Student: A tyrosine on one helix of this target, a bacterial YbgC/FadM family acyl-CoA thioesterase, meets both the CDR3 loop and the framework of a nanobody.

The target sequence: MKKIIKCEDIEFQIYIEDTDFQGVVYHSNYLKYFERSRSEFLSYANISQNKLREKDLAFIVKSIKINYLKAAELGNQIVVQSNVEKKSNARMIFYQKVVDKISREEFVNGEVEVCFINLSSKKPKKFPDDLLLIFD

The starting nanobody: QWQLVESGGGLVQAGGSLRLSCTASGFIVSTARMGWYRQTAGNEREWVAFIRVDGSTSYADSVKGRFTISRDNAKNTVYLQMNSLKPEDTAVYYCAAALDYEGYTYLYWGQGTPVTVSS

Structure prediction before any mutation:
């Protein structure tokens, strides 16, 4: 049966450092917000990326599809919403979006393909057992 | 609102037994995959046991043959029976749930119950 795991929402306020000359969030910063949400999910699922790195293992981003619908601006409160689906024992897709906390208007959405690999060989590796058990 | 509450932790001598309980509110334990994790000081939380919706169970190698996970649907409670305890079993034990609801799976953790096994 297909399982889609709901990741916990995370919230940010947009500060001047996030914005470009035009006063809106620079488009690449949304990728950082997506990354924070994925990192929080892994931590909540009892997966330490530091411990994996010590074992020569890592999650890497294979590809990103992203749509910019409306620009977030200085002072906006944003929420990153994420869901994740296992595609194989070494690949998963995060469905992520950034919305306004108050109006719930969508700023950005995307799909992020994440692979689990051995860092030295660059070959795919089976997900940690803690993650596989969640998808079980 | 979904909650998990652990109880039954305490101090026990090596070779002894303890039974941990995890009572759920807001959902029925038989509709979720339920599990136990433990965390020793300075280490990451490690998986101990799961019981699936169909009642099948899985155990970490370190506890096989000594620990048993079970559930009592009438009390909406999951148990971890821990026998032949060793000092290495000293940890905070956490109940966890993976609950399917409206097309999504949600993860929940209890607050933890400490277990100390003295030599």
């Amino acid at each position: 049966m297909k399982k889609i795991i709901k990741c916990e929402d995370i919230e940010f306020q947009i500060y001047i450092e996030d914005t470009d000359f035009q006063g809106v969030v620079y488009h690449s910063n949304y990728l950082k917000y997506f990354e924070r949400s994925r990192s929080e999910f892994l931590s909540y699922a009892n997966i330490s990326q530091n411990k994996l790195r010590e074992k020569d293992l890592a999650f890497i981003v294979k590809s990103i599809k992203i749509n910019y619908l409306k620009a977030a601006e200085l002072g906006n409160q944003i929420v990153v919403q994420s869901n994740v689906e296992k595609k194989s024992n070494a690949r998963m897709i995060f469905y992520q979006k950034v919305v306004d906390k108050i109006s719930r208007e969508e700023f950005v959405n995307g799909e992020v393909e994440v692979c689990f690999i051995n860092l030295s060989s660059k070959k795919p590796k089976k997900f940690p057992d803690d993650l596989l058990l969640i998808f079980d | 609102q979904w909650q998990l509450v652990e109880s039954g932790g305490g101090l026990v001598q090596a070779g002894g037994s303890l039974r941990l309980s995890c009572t759920a509110s807001g959902f029925i334990v038989s509709t979720a995959r339920m599990g136990w994790y433990r965390q020793t000081a300075g280490n990451e939380r490690e998986w101990v046991a799961f019981i699936r919706v169909d009642g099948s169970t899985s155990y970490a190698d370190s506890v096989k043959g000594r620990f048993t996970i079970s559930r009592d649907n009438a009390k909406n409670t999951v148990y971890l029976q821990m026998n032949s305890l060793k000092p290495e079993d000293t940890a905070v034990y956490y109940c966890a749930a993976a609950l399917d609801y409206e097309g999504y799976t949600y993860l929940y953790w209890g607050q933890g119950t400490p277990v100390t096994v003295s030599s």

How do they fit together?

Tutor: All structures and binding effects here are computed, not measured. Numbered sequentially along each chain, that tyrosine is target Y44, which hydrogen-bonds with binder L107 and W109. CDR3 also runs along target I4 to K6, while binder R33, W47 and F50 gather around target L133 and I134.

Student: What comes of changing the binder from R to L at position 33 and L to I at position 99?

Tutor: Predicted binding is improved, and this becomes the working design. In CDR1, R33 hydrogen-bonds to the backbone of target L133 and I134 and touches I134 and D136. L33 instead rests against L133 and I134, plausibly a better match for those hydrophobic side chains. Binder Y37 and F50 also gain contacts with target D130. Position 99 has no stable contact either way, but neither mutation is tested alone.

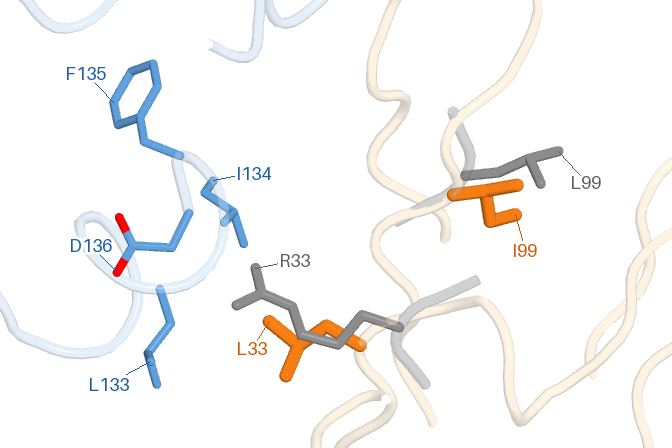
R to L at position 33 and L to I at position 99, with old side chains gray, new ones orange, and target L133, I134, F135 and D136 blue. These views use one predicted model apiece and draw its polar contacts as dashes; a bond that most other predictions lack is treated as absent in the text.

Student: And Y to D at position 104?

Tutor: The predicted effect is strongly negative. In CDR3, Y104 lies against target I4, K6 and N83; with aspartate, the nanobody cannot be placed reliably. A small charged group probably cannot replace the ring's broad surface, even near a lysine.

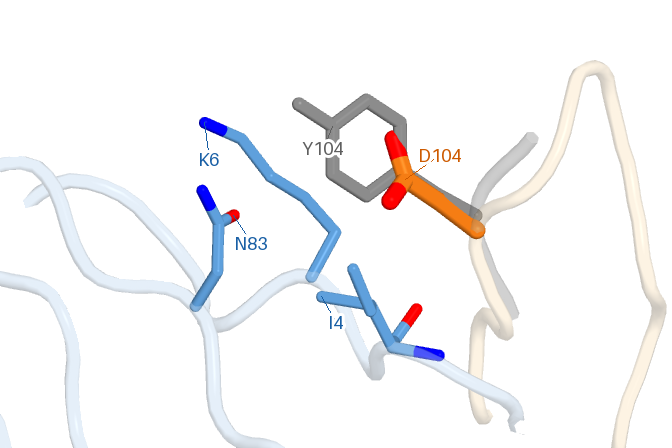
Y to D at position 104, overlaid on the earlier pose, with target I4, K6 and N83.

Student: What about Y to R at position 104?

Tutor: Predicted binding is greatly reduced. Arginine hydrogen-bonds to target N83 but gives up I4 and K6. Elsewhere, binder E44 gains a hydrogen bond to target S48, and binder R45 loses its packing against target N46. The new bonds apparently cannot repay the lost packing.

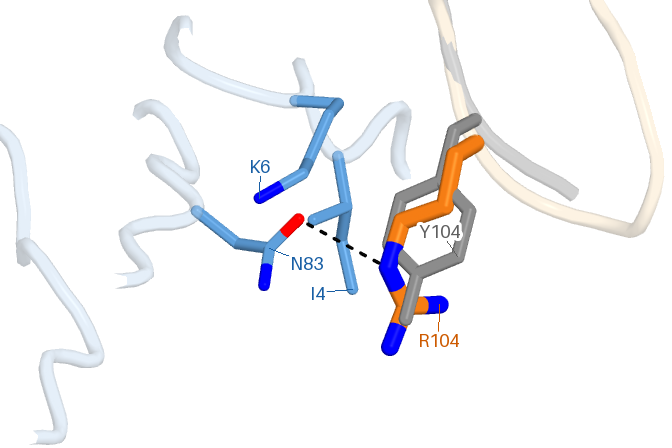
Y to R at position 104, with target I4, K6 and N83.

Student: How does D to G at position 100 fare?

Tutor: It is predicted to destabilize the complex. In the working design, this CDR3 aspartate forms a salt bridge with target K3, which glycine cannot make. Binder L33 also loses target I134, and binder F50 loses target D130, although the hydrogen bond to target S48 appears again.

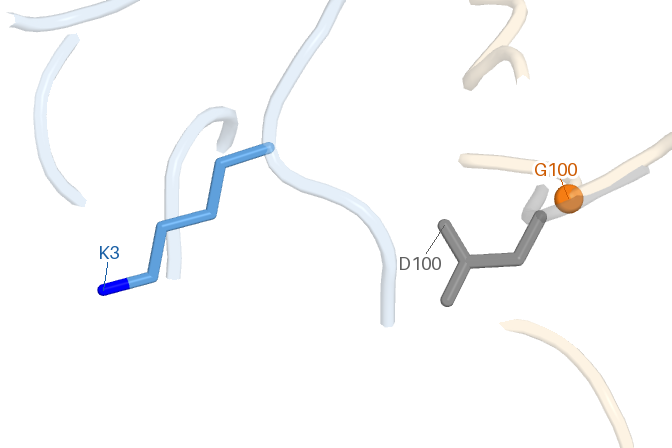
D to G at position 100, with target K3.

Student: And Y to V at position 104?

Tutor: The predicted effect is negative, though milder than with either charged replacement. Valine keeps target K6 but loses I4 and N83, while binder T105 picks up target K3. A small nonpolar side chain seems to do only part of the ring's job.

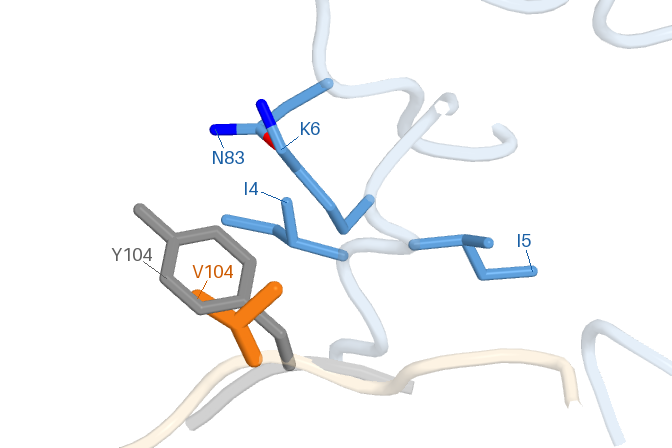
Y to V at position 104, with target I4, I5, K6 and N83.

Student: What happens with L to T at position 107?

Tutor: Predicted binding is sharply reduced. This CDR3 leucine nestles among target Y44, A45 and I134, and the variant has no dependable docking position. Threonine is probably too short and polar for that hydrophobic patch.

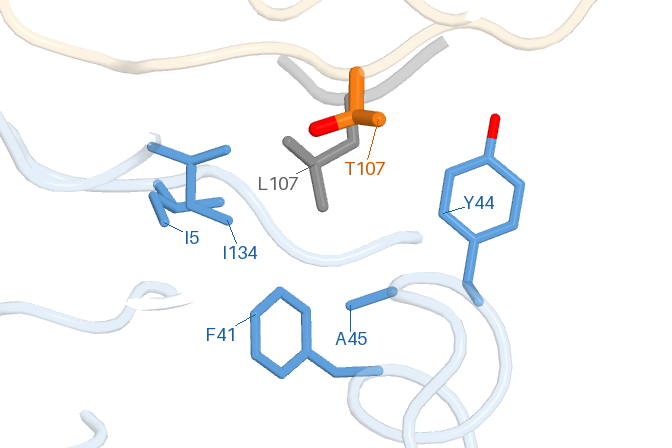
L to T at position 107, overlaid on the earlier pose, with target I5, F41, Y44, A45 and I134.

Student: Next door, Y to G at position 106?

Tutor: That is predicted to destabilize the complex severely. Binder Y106 leans on target K6, and with glycine the binding arrangement is uncertain. Aromatic rings can cover a lysine's hydrocarbon stem, whereas glycine offers no cover and may loosen CDR3.

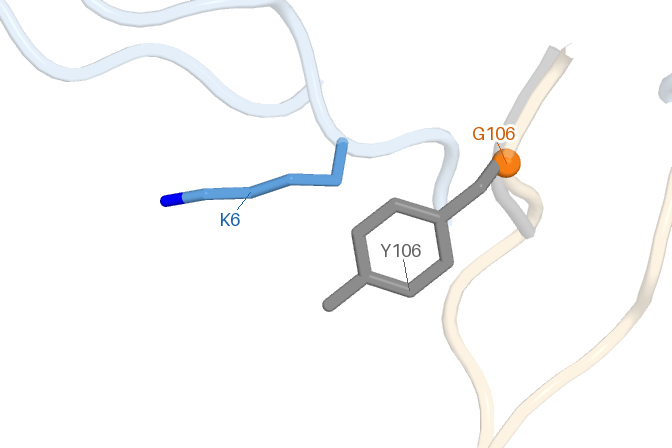
Y to G at position 106, overlaid on the earlier pose, with target K6.

Student: What does D to W at position 100 do?

Tutor: Its predicted effect is strongly negative. The salt bridge to target K3 disappears, and tryptophan finds no lasting partner. Binder L33 loses target I134, and binder Y37 and F50 lose contacts with target D130, suggesting that the disturbance spreads.

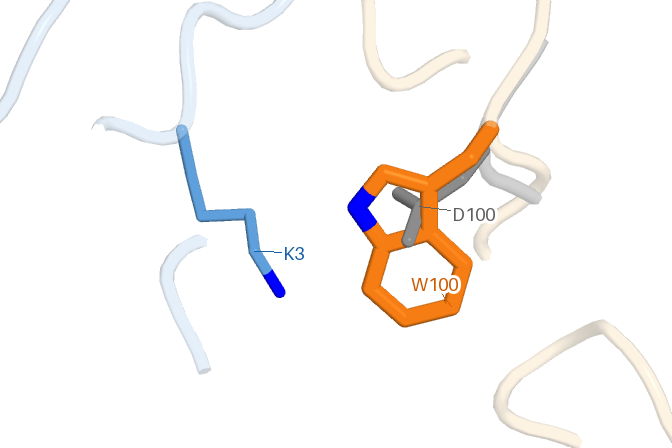
D to W at position 100, with target K3.

Student: And T to M at position 105?

Tutor: Predicted binding is reduced. Binder T105 pairs its backbone with those of target I4 and K6 and touches I5. Methionine keeps all this and adds target K3, so the contacts don't explain the result. Perhaps threonine's branched side chain better supports an extended backbone.

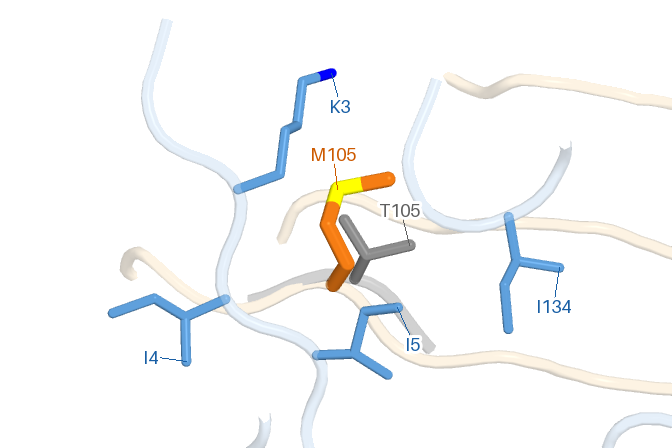
T to M at position 105, with target K3, I4, I5 and I134.

Student: How about G to V at position 103?

Tutor: The predicted effect is negative. Either residue only grazes target I4. The hydrogen bond to target S48 appears, but binder L33 loses target I134, and binder Y37 and F50 lose contacts with target D130. Glycine may allow a CDR3 shape that valine resists.

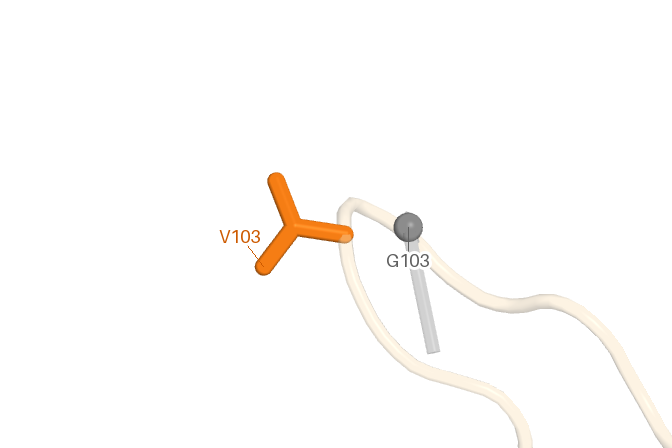
G to V at position 103, with no target residue close enough to draw.

Student: What if a round combines D to T at position 100 with Y to W at position 104?

Tutor: Predicted binding is greatly reduced, and no trustworthy pose emerges. The pair removes the charge facing target K3 and enlarges the ring beside target I4, K6 and N83. Either could be responsible.

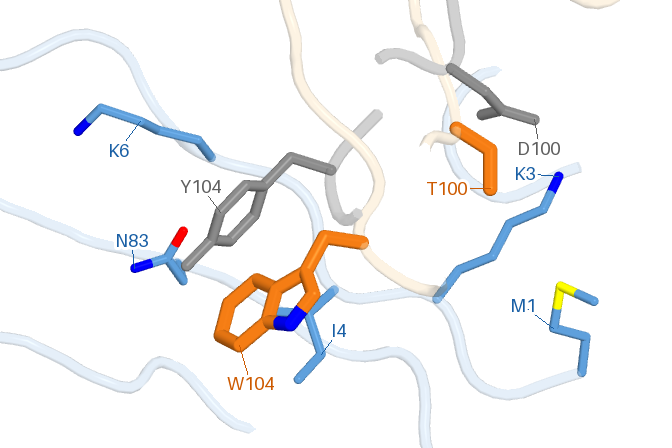
D to T at position 100 and Y to W at position 104, with target M1, K3, I4, K6 and N83.

Student: And L to R at position 33 with Y to P at position 106?

Tutor: Together they are predicted to destabilize the complex greatly, leaving its geometry unresolved. Arginine returns a charge beside target L133 and I134, while proline removes the ring on target K6 and constrains the backbone. Their effects cannot be separated.

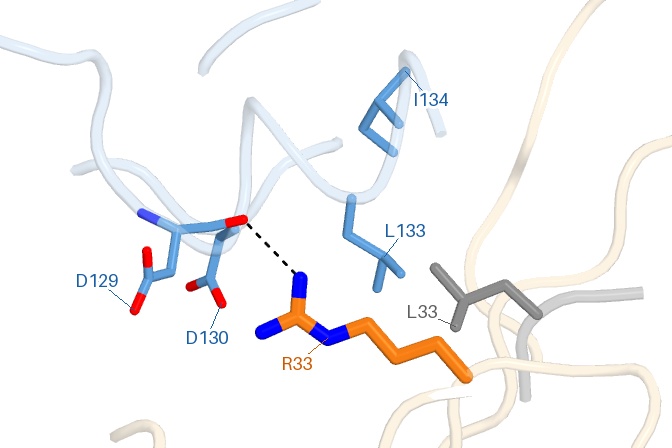
L to R at position 33, with target D129, D130, L133 and I134.

Student: What about V to T at position 53?

Tutor: The predicted effect is positive, so T53 joins L33 and I99 in the working design. This CDR2 position has no consistent target contact before or after, leaving the gain unexplained.

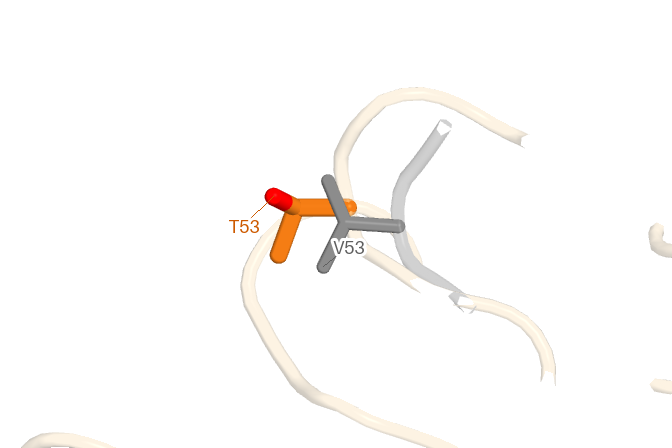
V to T at position 53, with no target residue close enough to draw.

Student: And F to R at position 50 with Y to W at position 104?

Tutor: Predicted binding is sharply reduced, with no reliable placement. In CDR2, F50 sits against target D130, L133 and I134, a largely hydrophobic patch that may suit arginine poorly. But tryptophan also replaces the ring on target I4, K6 and N83, so the cause is ambiguous.

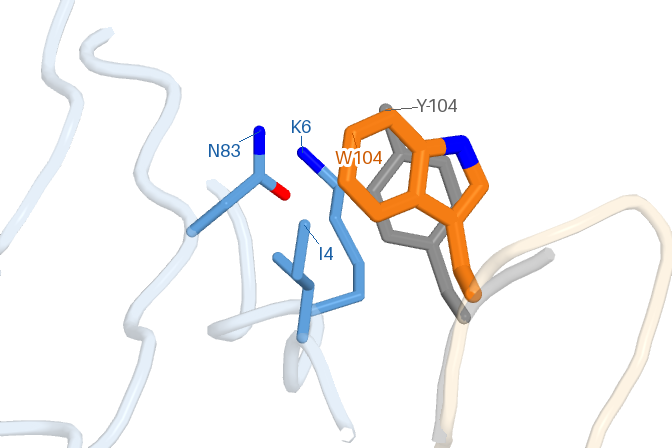
Y to W at position 104, with target I4, K6 and N83.

Student: How does Y to G at position 106 fare with binder T53 present?

Tutor: Again the predicted effect is strongly negative and the pose uncertain. T53 apparently cannot compensate for removing the ring from target K6.

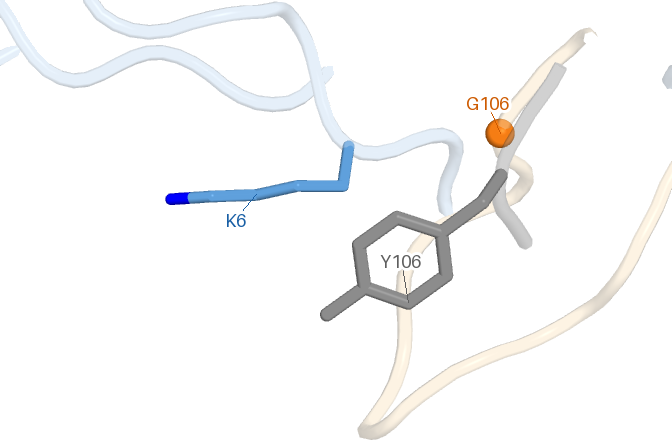
Y to G at position 106, overlaid on the earlier pose, with target K6.

Student: And Y to T at position 106?

Tutor: Predicted binding is greatly reduced, without a convincing docked arrangement. Threonine is less flexible than glycine, so the shared problem is more likely the missing ring against target K6.

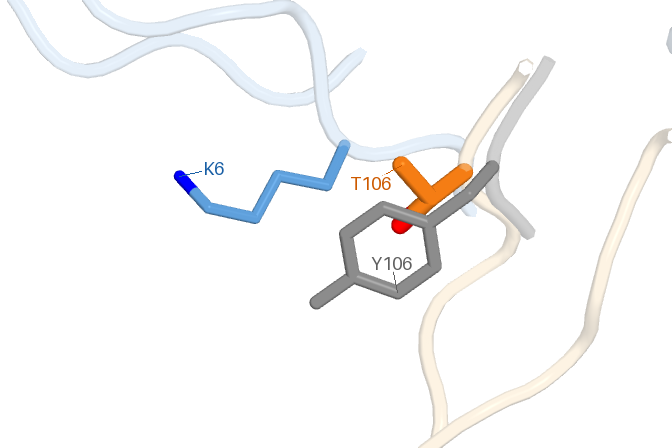
Y to T at position 106, with target K6.

Student: What follows from T to W at position 105?

Tutor: It is predicted to destabilize the complex severely, and the nanobody's position becomes unclear. Such bulk may obstruct the close backbone pairing with target I4 and K6, which the slimmer methionine preserves.

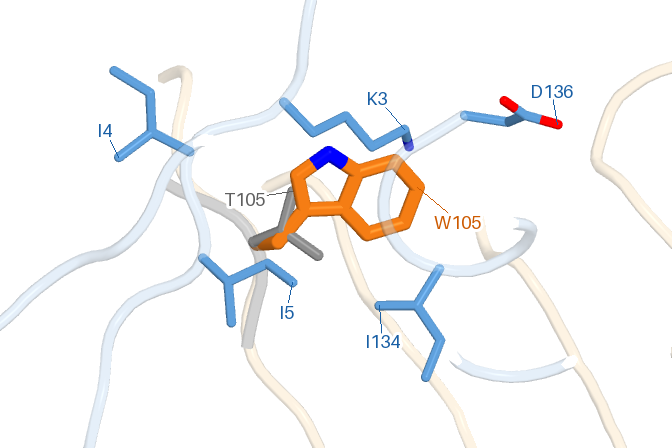
T to W at position 105, overlaid on the earlier pose, with target K3, I4, I5, I134 and D136.

Student: And S to K at position 58?

Tutor: This mutation is predicted to stabilize the complex and is kept. In CDR2, serine only brushes target L133, whereas lysine lies against it, probably through its long hydrocarbon stem. Binder W47 meanwhile gives up its contact with that leucine.

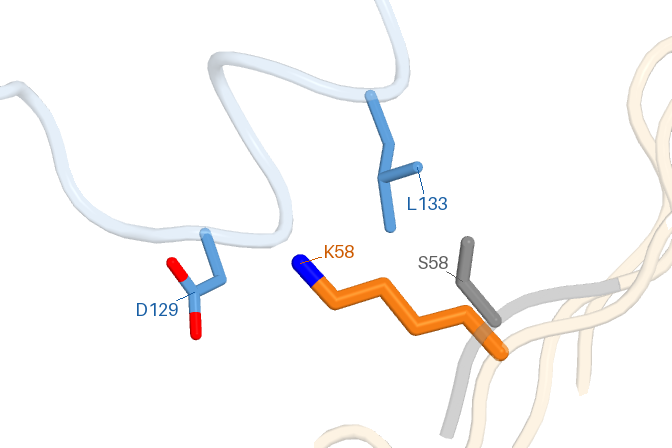
S to K at position 58, with target D129 and L133.

Student: Which design is best overall?

Tutor: The one carrying L33, T53, K58 and I99, whose predicted binding is greatly improved over the start, with a confidently modelled interface.

Its sequence: QWQLVESGGGLVQAGGSLRLSCTASGFIVSTALMGWYRQTAGNEREWVAFIRTDGSTKYADSVKGRFTISRDNAKNTVYLQMNSLKPEDTAVYYCAAAIDYEGYTYLYWGQGTPVTVSS

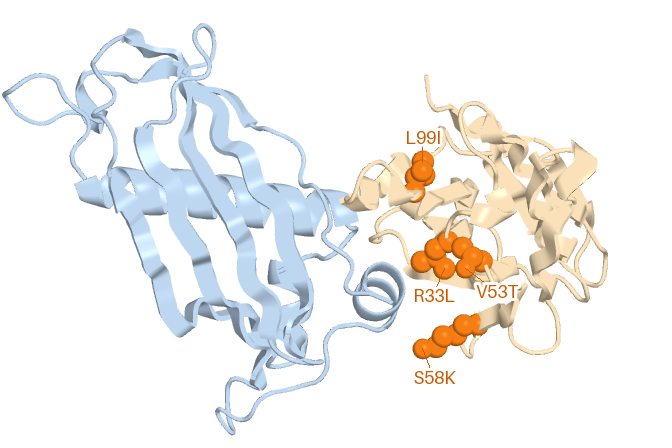
The final complex, with the target pale blue, the binder pale orange, and side chains that differ from the start as orange spheres.

Student: So what does this target want from a binder?

Tutor: Along the target's K3 to K6 loop, the predictions favor a CDR3 with acidic D100 for the salt bridge, flexible G103, tyrosines at 104 and 106 for packing, and compact T105 where the backbones pair. At the helices, they favor hydrophobic L107 against target Y44, A45 and I134, and nonpolar surface around target L133, supplied by binder L33, F50 and the stem of K58, though only the last of these three is tested alone. Away from the interface, they prefer threonine to valine at binder position 53. They disfavor losing the acid at 100, valine at 103, charged or small residues at 104, bulk at 105, removing the ring at 106, and a short polar side chain at 107.